# Mutating a minibinder against a bacterial DUF192 domain-containing protein

Target, a bacterial DUF192 domain-containing protein: MPTRHVAIVDETTGRTLAAEARVAERFGERLRGLMFTARLRPGEGLVIVPCASIHMLGMRFPIDAVFFDRAGVVTKVVRGLRPWVGLAFAPRGTRGVAELPLGAAVETEAGHRLRFEPPL

Starting binder: QELDASSLWIIILALLLIGPEEEAREKAKKIMEEYMEENGEDDEDFEEDFEEVFRQFAEMIRRARRRRRRR

Folding the sequences together gives this model.
Amino acid sequence: MPTRHVAIVDETTGRTLAAEARVAERFGERLRGLMFTARLRPGEGLVIVPCASIHMLGMRFPIDAVFFDRAGVVTKVVRGLRPWVGLAFAPRGTRGVAELPLGAAVETEAGHRLRFEPPL
Amino acid sequence: QELDASSLWIIILALLLIGPEEEAREKAKKIMEEYMEENGEDDEDFEEDFEEVFRQFAEMIRRARRRRRRR
């Protein structure tokens, strides 16, 4: 199955978090994550659904992580997760995570509302 | 409580640290295949993704072991 892409907008701030984020829905895609990726360019990202935790093992660059619930409400933001040693756990009720380039989530906070285009 | 698919890499790492690579691969793949079956996951490309990621982790462990021995 071809991989889907979505735009991610933080409707609370009006900022676009990603113009073209890949969506990892299949088990193998979620398992792999960004492990083999050399970097994320501005506007890129990965949305993992379902997902409640992330590990930076095998990662080559830092990221910002935005966890969200089924309504698209941000449940947690972790900025600057370091390669190899970074670890994050989502609050109860989290549906998935958006993994973004370092700095992309600088104004995004828990309680903000995300919009995905097309919808997840 | 609930095991997230994205966190199953901890299992691969643990298995690589305690046993031979080939045994770790077989056990990790079986555990993940059982997880997929129990949770209704269907992924025709799973094997390809699994083997790639397993290979990367195995190489990292081999490199770390060589560095530790030389220190």
């Amino acid at each position: 199955m071809p991989t889907r892409h979505v735009a991610i907008v933080d409707e609370t701030t009006g900022r676009t978090l990603a113009a073209e984020a890949r969506v990892a829905e299949r088990f193998g895609e979620r398992l792999r994550g960004l492990m083999f990726t050399a970097r994320l360019r501005p506007g890129e990202g990965l949305v993992i659904v379902p997902c409640a935790s992330i590990h930076m093992l095998g990662m080559r660059f830092p990221i910002d992580a935005v966890f969200f619930d089924r309504a698209g409400v941000v449940t947690k933001v972790v900025r600057g997760l370091r390669p190899w040693v970074g670890l994050a756990f989502a609050p109860r009720g989290t549906r998935g995570v958006a993994e973004l380039p370092l700095g992309a989530a600088v104004e995004t906070e828990a309680g903000h509302r995300l919009r995905f285009e097309p919808p997840l | 409580q609930e095991l997230d698919a994205s966190s199953l890499w901890i299992i691969i790492l643990a298995l690589l640290l305690i046993g031979p690579e080939e045994e770790a691969r077989e056990k990790a793949k079986k555990i993940m295949e059982e997880y997929m079956e129990e949770n209704g996951e269907d992924d025709e490309d799973f094997e390809e993704d699994f083997e790639e990621v397993f290979r990367q982790f195995a190489e990292m462990i081999r490199r770390a072991r060589r560095r530790r021995r030389r220190r």

Every structure and outcome here is a computed prediction, and no binding was measured.

## 1. D45Q + F46W

With D45Q + F46W, predicted binding is greatly improved, and this mutant becomes the current lead. In binder helix 3, Trp46 lies against target Phe27 as Phe46 did, offering a broader aromatic face. The loop residue Gln45 gives up the aspartate's salt bridge to target Arg26, but binder Asp49 forms one instead. Either the larger ring or the rearranged charges could explain the gain.

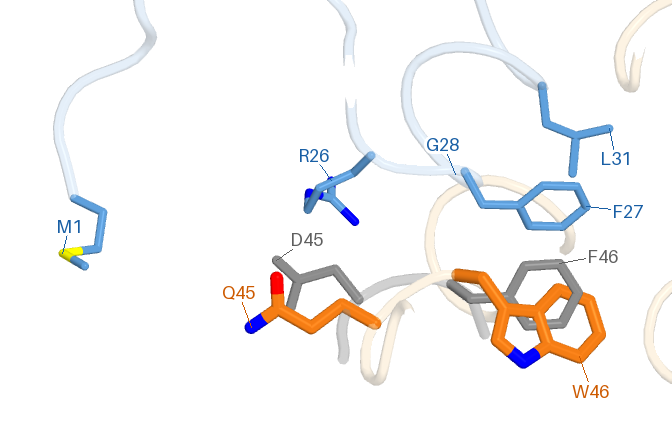
F46W and D45Q near target Arg26, Phe27 and Gly28, with old side chains gray, new ones orange and target residues blue. Dashes in these pictures mark polar contacts in a single prediction; the description keeps to bonds found in a majority of the models.

## 2. S7E + M60P

The S7E + M60P mutant ranks far below the current lead. Glu7, in binder helix 1, gains a hydrogen bond to target Ser53. In helix 3, however, Pro60 loses the methionine's contacts with target Phe36 and Trp84. Proline also lacks the backbone NH that a helix relies on, making it the likelier culprit.

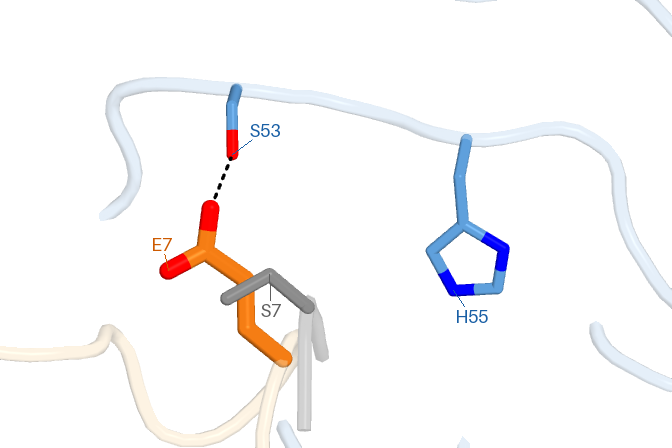
S7E beside target Ser53 and His55.

## 3. S6A + S7E

Predicted binding is improved by S6A + S7E, and both mutations are kept. Binder Ala6 rests against target His55, which the serine only grazed, while Glu7 finds no lasting partner. The binder also settles differently, bringing its Gln1 to target Arg32, Gly33 and Leu34. Alanine may help by favoring the helix. Since S7E is tolerated here, suspicion for the previous loss falls further on M60P.

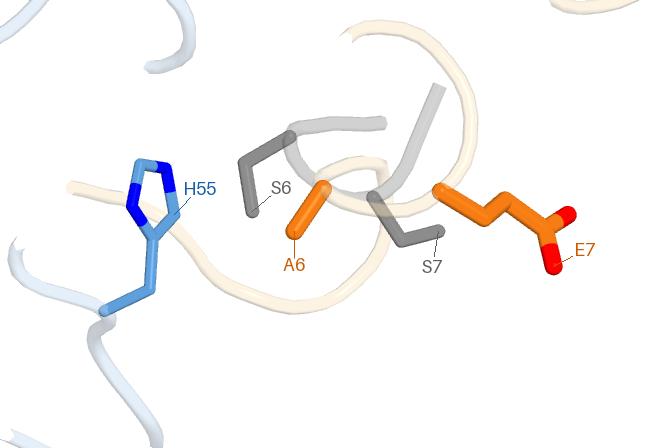
S6A and S7E near target His55, with the old binder laid onto the new pose.

## 4. Y35H + F57V

Y35H + F57V sharply reduces predicted binding. In binder helix 2, His35 preserves the tyrosine's contact with target Phe27. In helix 3, Phe57 had reached target Met35, Phe36 and Trp84, whereas Val57 only brushes Met35, and the binder moves. A short, branched side chain probably cannot cover this hydrophobic patch.

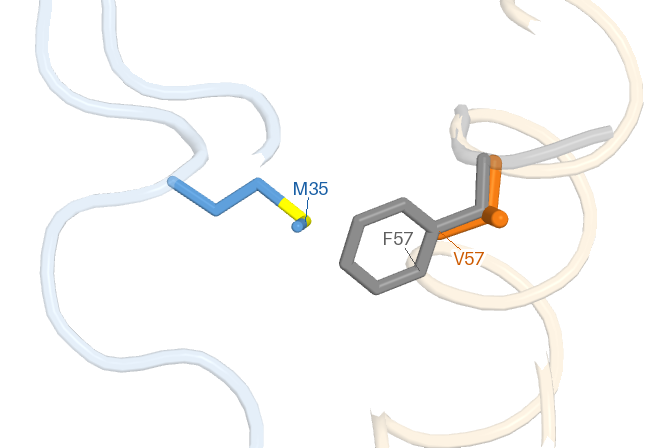
F57V near target Met35, with the old binder laid onto the new pose.

## 5. Y35R + D49G + Q56M

The mutant Y35R + D49G + Q56M ranks much lower, and the model cannot place it reliably on the target. In the current lead, binder Tyr35 meets target Phe27, Asp49 pairs with target Arg26 and Arg32, and Gln56 touches target Phe36 and hydrogen-bonds to Arg60. Removing an acid and adding an arginine plausibly suits this basic surface poorly, and glycine may loosen helix 3.

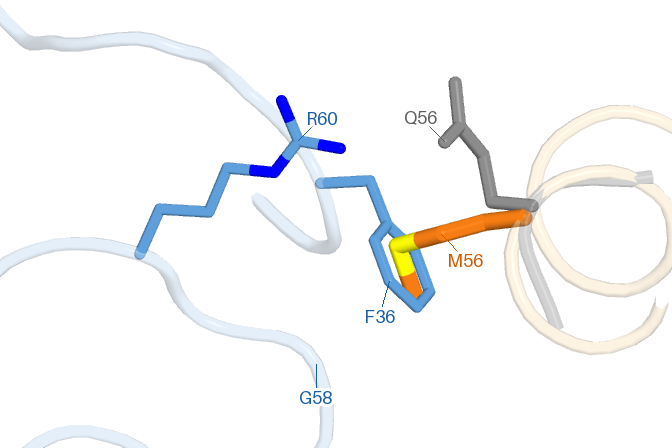
Q56M near target Phe36, Gly58 and Arg60, with the mutant laid onto the earlier design's pose.

## 6. Q1R + M36K

Q1R + M36K leaves predicted binding essentially unchanged, so the current lead stays. At the binder's N-terminus, Gln1 had hydrogen-bonded to target Leu34, His55 and Glu99, while Arg1 merely skims target Ser53. Lys36 in helix 2 keeps the methionine's contact with target Phe27, presumably through its aliphatic stem. The terminal contacts look extensive but seem to contribute little.

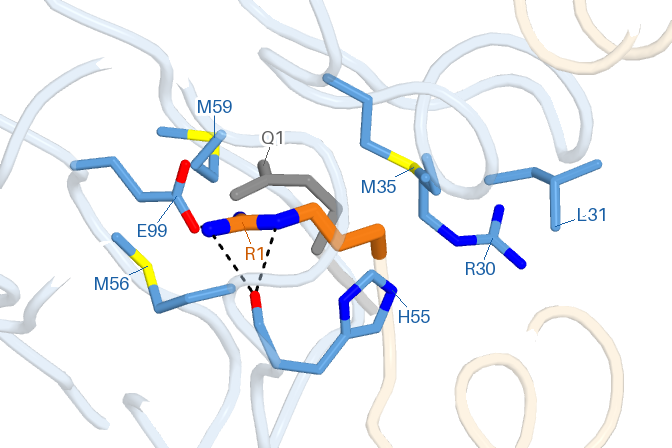
Q1R near target Met35, His55, Met59 and Glu99.

## 7. E2Y + L3H

With E2Y + L3H, the binder ranks about level with the current lead, and neither mutation is kept. Binder Tyr2 trades a salt bridge to target Arg30 for contact with Phe27. His3 stays against target Ser53, Ile54 and Phe89 but loses the leucine's reach to His55 and Leu87. Both loop positions retain their backbone hydrogen bonds to the target, which may explain the tolerance.

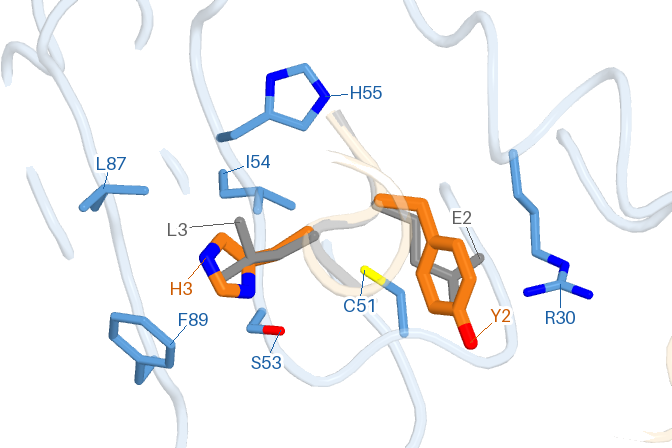
E2Y and L3H beside target Arg30, Ser53, Ile54 and Phe89.

## 8. A5M + L13Y + M32T

A5M + L13Y + M32T ranks higher and takes over as the current lead. In binder helix 1, Met5 spans target Phe27, Arg30 and Leu31, where alanine hardly reached Leu31. Tyr13 engages target Leu57 and Trp84 from a previously idle position. In helix 2, Thr32 meets target Phe27, whereas the methionine met Leu31.

The binder repositions, giving up Gln1 contacts while its Ala6 backbone gains a hydrogen bond to target Ser53. Added hydrophobic coverage is a reasonable explanation, though no single mutation can claim the credit.

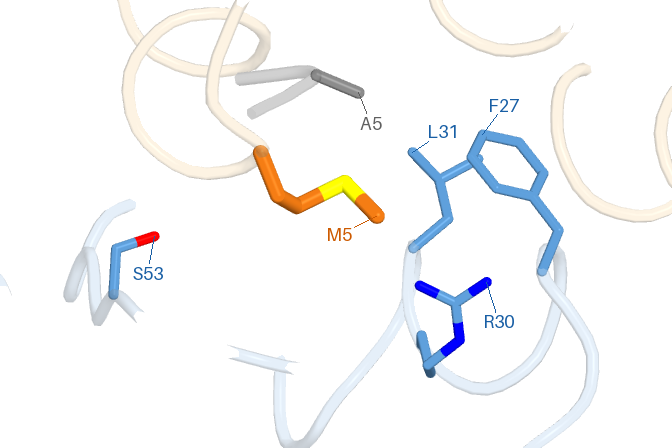
A5M among target Phe27, Arg30, Leu31 and Ser53.

## 9. A6V + F50I

Predicted binding is strongly reduced for A6V + F50I. Binder Val6 touches target His55 but lacks the alanine's backbone hydrogen bond to Ser53 and its contact with Phe89. In helix 3, Ile50 scarcely reaches target Leu31, against which Phe50 had rested. Valine may be too bulky for the close approach of helix 1, and isoleucine too short to replace the ring.

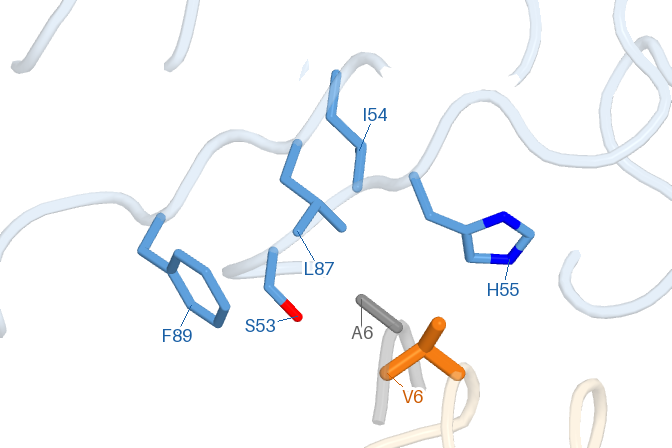
A6V near target Ser53, His55 and Phe89.

## 10. E41Q + F50L

E41Q + F50L falls far down the ranking, with no dependable placement on the target. In the current lead, the binder's loop residue Glu41 lies against target Phe27 and forms a salt bridge with Arg30, while Phe50 meets target Leu31. Glutamine keeps the shape but removes the charge, and leucine removes the ring. Either loss could matter.

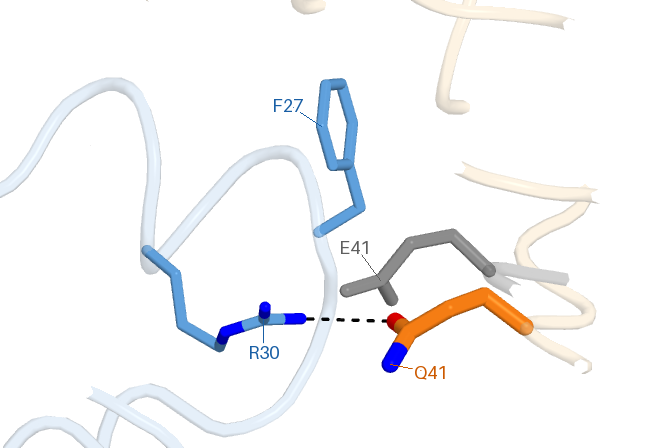
E41Q beside target Phe27 and Arg30.

## 11. D4V + M5S + F57M

For D4V + M5S + F57M, predicted binding is much reduced. Binder Val4 loses the aspartate's hydrogen bond to target Ser53 and contact with Phe89. Ser5 hydrogen-bonds to target His55 but releases Phe27 and Arg30. Met57 retains only target Met35 from the patch that phenylalanine covered. The binder shifts, and its new polar contacts apparently cannot offset the lost hydrophobic ones.

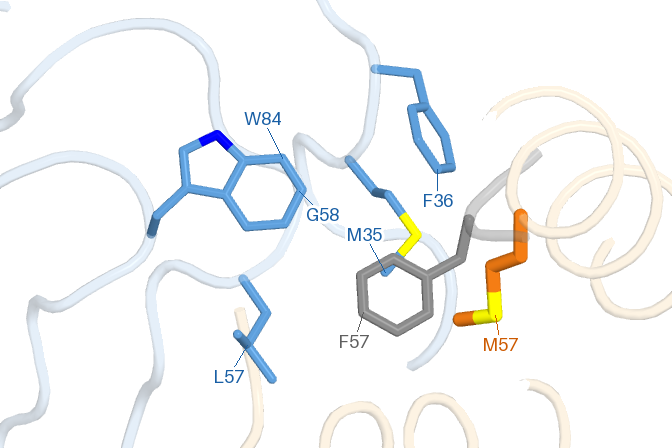
F57M near target Met35, Phe36, Leu57, Gly58 and Trp84.

## 12. W9D + I10S

Combining W9D + I10S in helix 1 gives a mutant that ranks far lower. Binder Trp9 had nestled among target Leu31, Met35 and His55, hydrogen-bonding to the Leu31 backbone. Asp9 bonds to His55 instead and loses Met35. Ser10 gives up the isoleucine's contact with target Leu87. Small polar side chains seem poorly matched to this largely nonpolar surface.

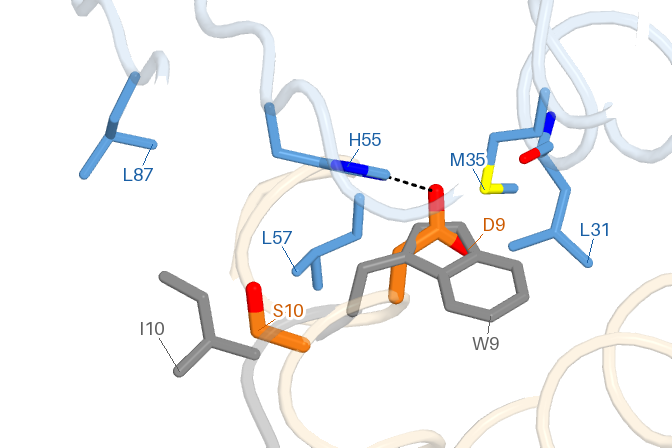
W9D and I10S near target Leu31, Met35, His55 and Leu87.

## 13. Q1G + D4T

Q1G + D4T improves predicted binding, and the current lead adopts both mutations. Neither glutamine nor glycine at binder position 1 holds on to the target in these structures. Thr4, in the loop before helix 1, stays against target Phe89 but drops the aspartate's hydrogen bond to Ser53. These contacts do not explain the gain.

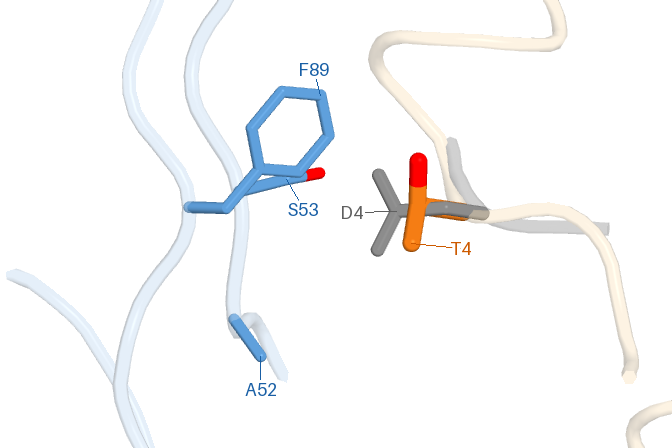
D4T near target Ala52, Ser53 and Phe89.

## 14. E7F + F50L

The E7F + F50L mutant ranks lower, though not drastically. Binder Glu7 now lies against target Phe89 in the current lead, but Phe7 makes no persistent contact, and neighboring Thr4 and Ala6 also lose Phe89. Leu50 still meets target Leu31. The milder loss suggests that F50L alone does not account for the steep drop with E41Q + F50L.

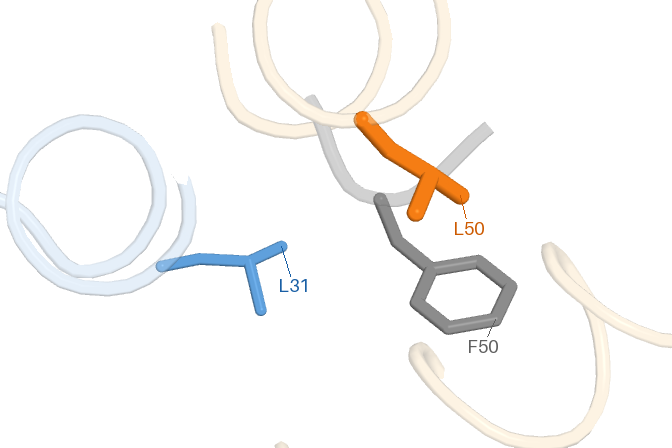
F50L beside target Leu31.

## 15. W9E + D43N + M60V

Predicted binding is heavily reduced with W9E + D43N + M60V. Binder Glu9, like Asp9, hydrogen-bonds to target His55 while losing Met35 and the bond to the Leu31 backbone. The loop residue Asp43 had paired with target Arg26 and hydrogen-bonded to the backbone of Phe27 and Gly28, but Asn43 disengages. Val60 keeps target Trp84 and loses Phe36 and Gly58. With separate regions disturbed, the blame cannot be assigned.

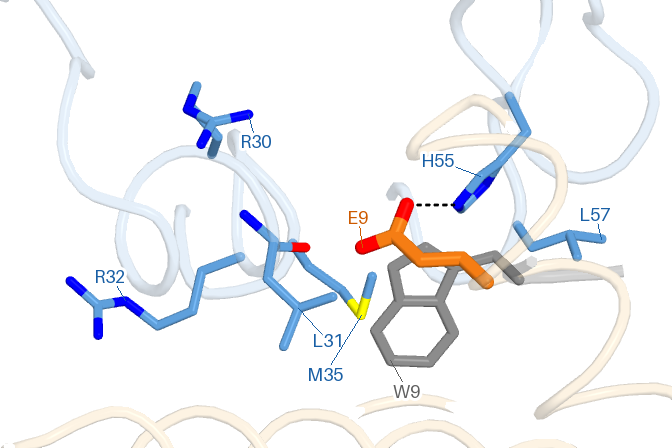
W9E near target Leu31, Met35 and His55.

## 16. E7Y + D43T + F50Y

E7Y + D43T + F50Y ranks far beneath the current lead. Binder Tyr7 loses target Phe89, as Phe7 did, while Tyr50 maintains contact with target Leu31. Thr43 abandons the aspartate's network with target Arg26, Phe27 and Gly28. Since neither neutral replacement holds this site, the carboxylate probably matters: it can both pair with arginine and accept backbone hydrogen bonds.

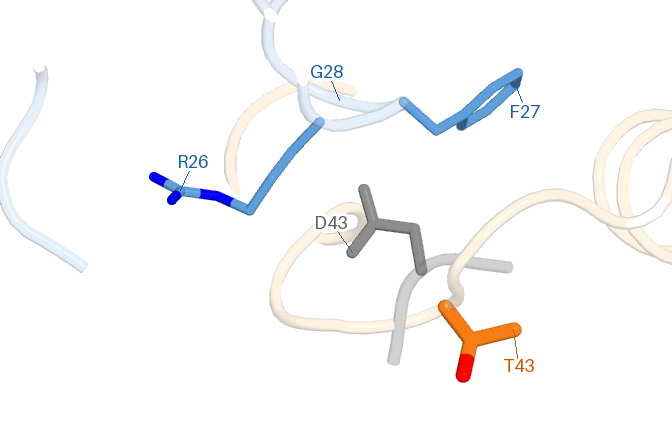
D43T near target Arg26, Phe27 and Gly28.

## 17. Q45Y + F57Y + I61F

A large reduction in predicted binding follows Q45Y + F57Y + I61F. Binder Tyr45 loses the glutamine's contact with target Arg26, and Phe61 lacks even the isoleucine's slight touch on target Trp84. Tyr57 keeps most of the phenylalanine's partners and adds a hydrogen bond to the target's Leu57 backbone. Far away, binder Thr4 and Ala6 slip off target Phe89. The extra bulk may alter how the binder sits, but the local contacts do little to explain so large a drop.

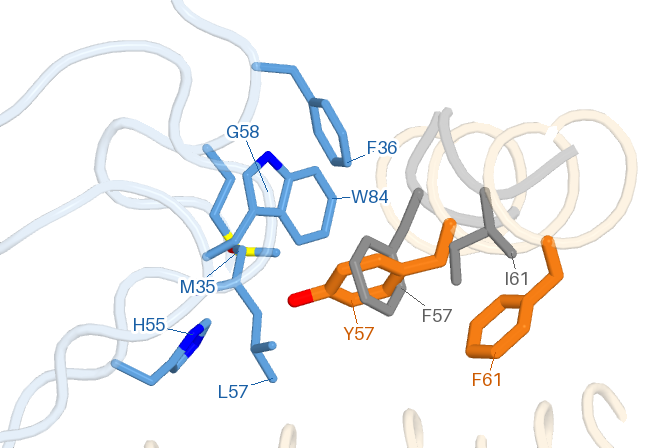
F57Y and I61F near target Met35, Phe36, Leu57 and Trp84.

## 18. E41Y + V53Q

With E41Y + V53Q, the mutant ranks much lower. Binder Tyr41 still lies against target Phe27 and Arg30 but cannot form the salt bridge. In helix 3, Gln53 gains hydrogen bonds to the backbone of target Gly28 and Arg32, yet loses the valine's contact with Met35. Those bonds may not repay the cost of burying a polar amide and removing a charge pair.

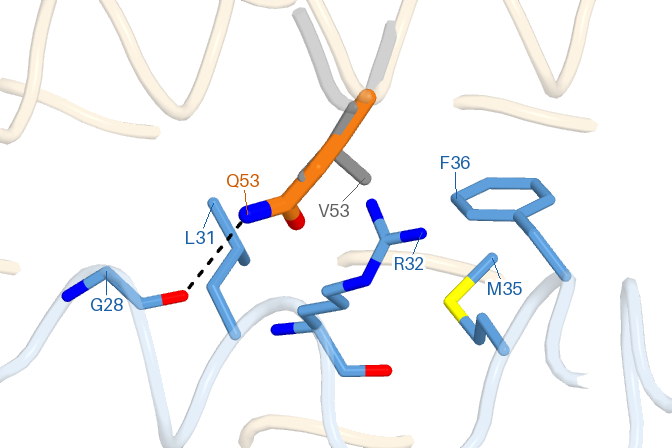
V53Q among target Gly28, Leu31, Arg32, Met35 and Phe36.

## 19. E41L + I61F

E41L + I61F reduces predicted binding by a wide margin. Binder Leu41 only grazes target Phe27 and Arg30, and nearby Asp43 loses its salt bridge to target Arg26. Phe61 again finds no lasting partner. Glutamine, tyrosine and leucine at binder position 41 all accompany large losses, which points to the negative charge, although none is tested alone.

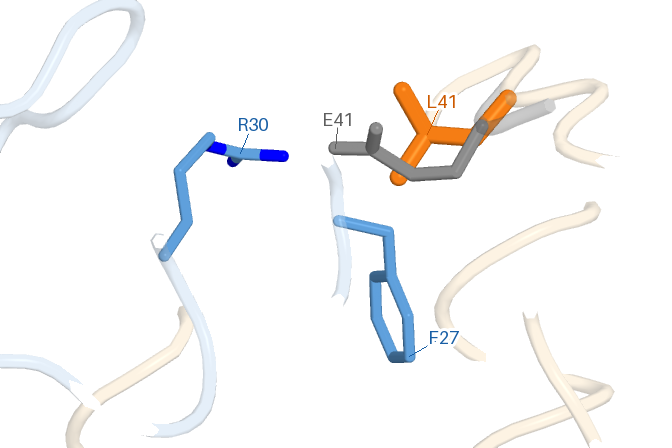
E41L beside target Phe27 and Arg30.

## The best design

Mutant 13 is the best overall. It carries Q1G + D4T + A5M + S6A + S7E + L13Y + M32T + D45Q + F46W, ranks far above the starting binder, and has a confidently predicted interface.

Final binder: GELTMAELWIIIYALLLIGPEEEAREKAKKITEEYMEENGEDDEQWEEDFEEVFRQFAEMIRRARRRRRRR

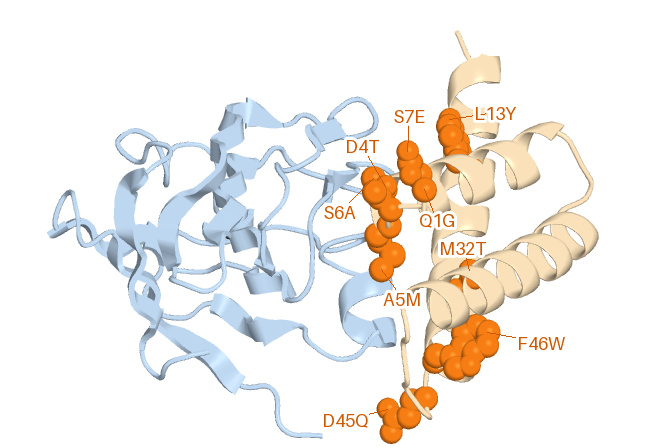
The final complex, with the target pale blue, the binder pale orange and side chains that differ from the start shown as orange spheres.

## What this target wants from a binder

The predictions favor broad hydrophobic coverage, although every mutant combines mutations, so preferences at single positions remain inferences. In binder helix 1, Met5 covers target Phe27 and Leu31, Trp9 fits among Leu31, Met35 and His55, Ile10 meets Leu87, and Tyr13 reaches Leu57 and Trp84. In helix 3, binder Phe50 meets target Leu31, while Val53, Phe57 and Met60 share the patch formed by target Met35, Phe36 and Trp84.

Around the target's arginines, the predictions favor acids: binder Glu41 for Arg30, and Asp43 and Asp49 for Arg26. A small alanine appears to suit binder position 6, where the backbone approaches target Ser53, with Thr4 and Glu7 alongside target Phe89. The first three binder residues seem comparatively tolerant.

The predictions disfavor neutralizing those acids, shrinking the large hydrophobic side chains of helices 1 and 3 or making them polar, and putting proline in helix 3. Aromatic rings at binder positions 7 and 61 find no steady partner, and a new hydrogen bond is generally a poor trade when it costs hydrophobic contact or a salt bridge.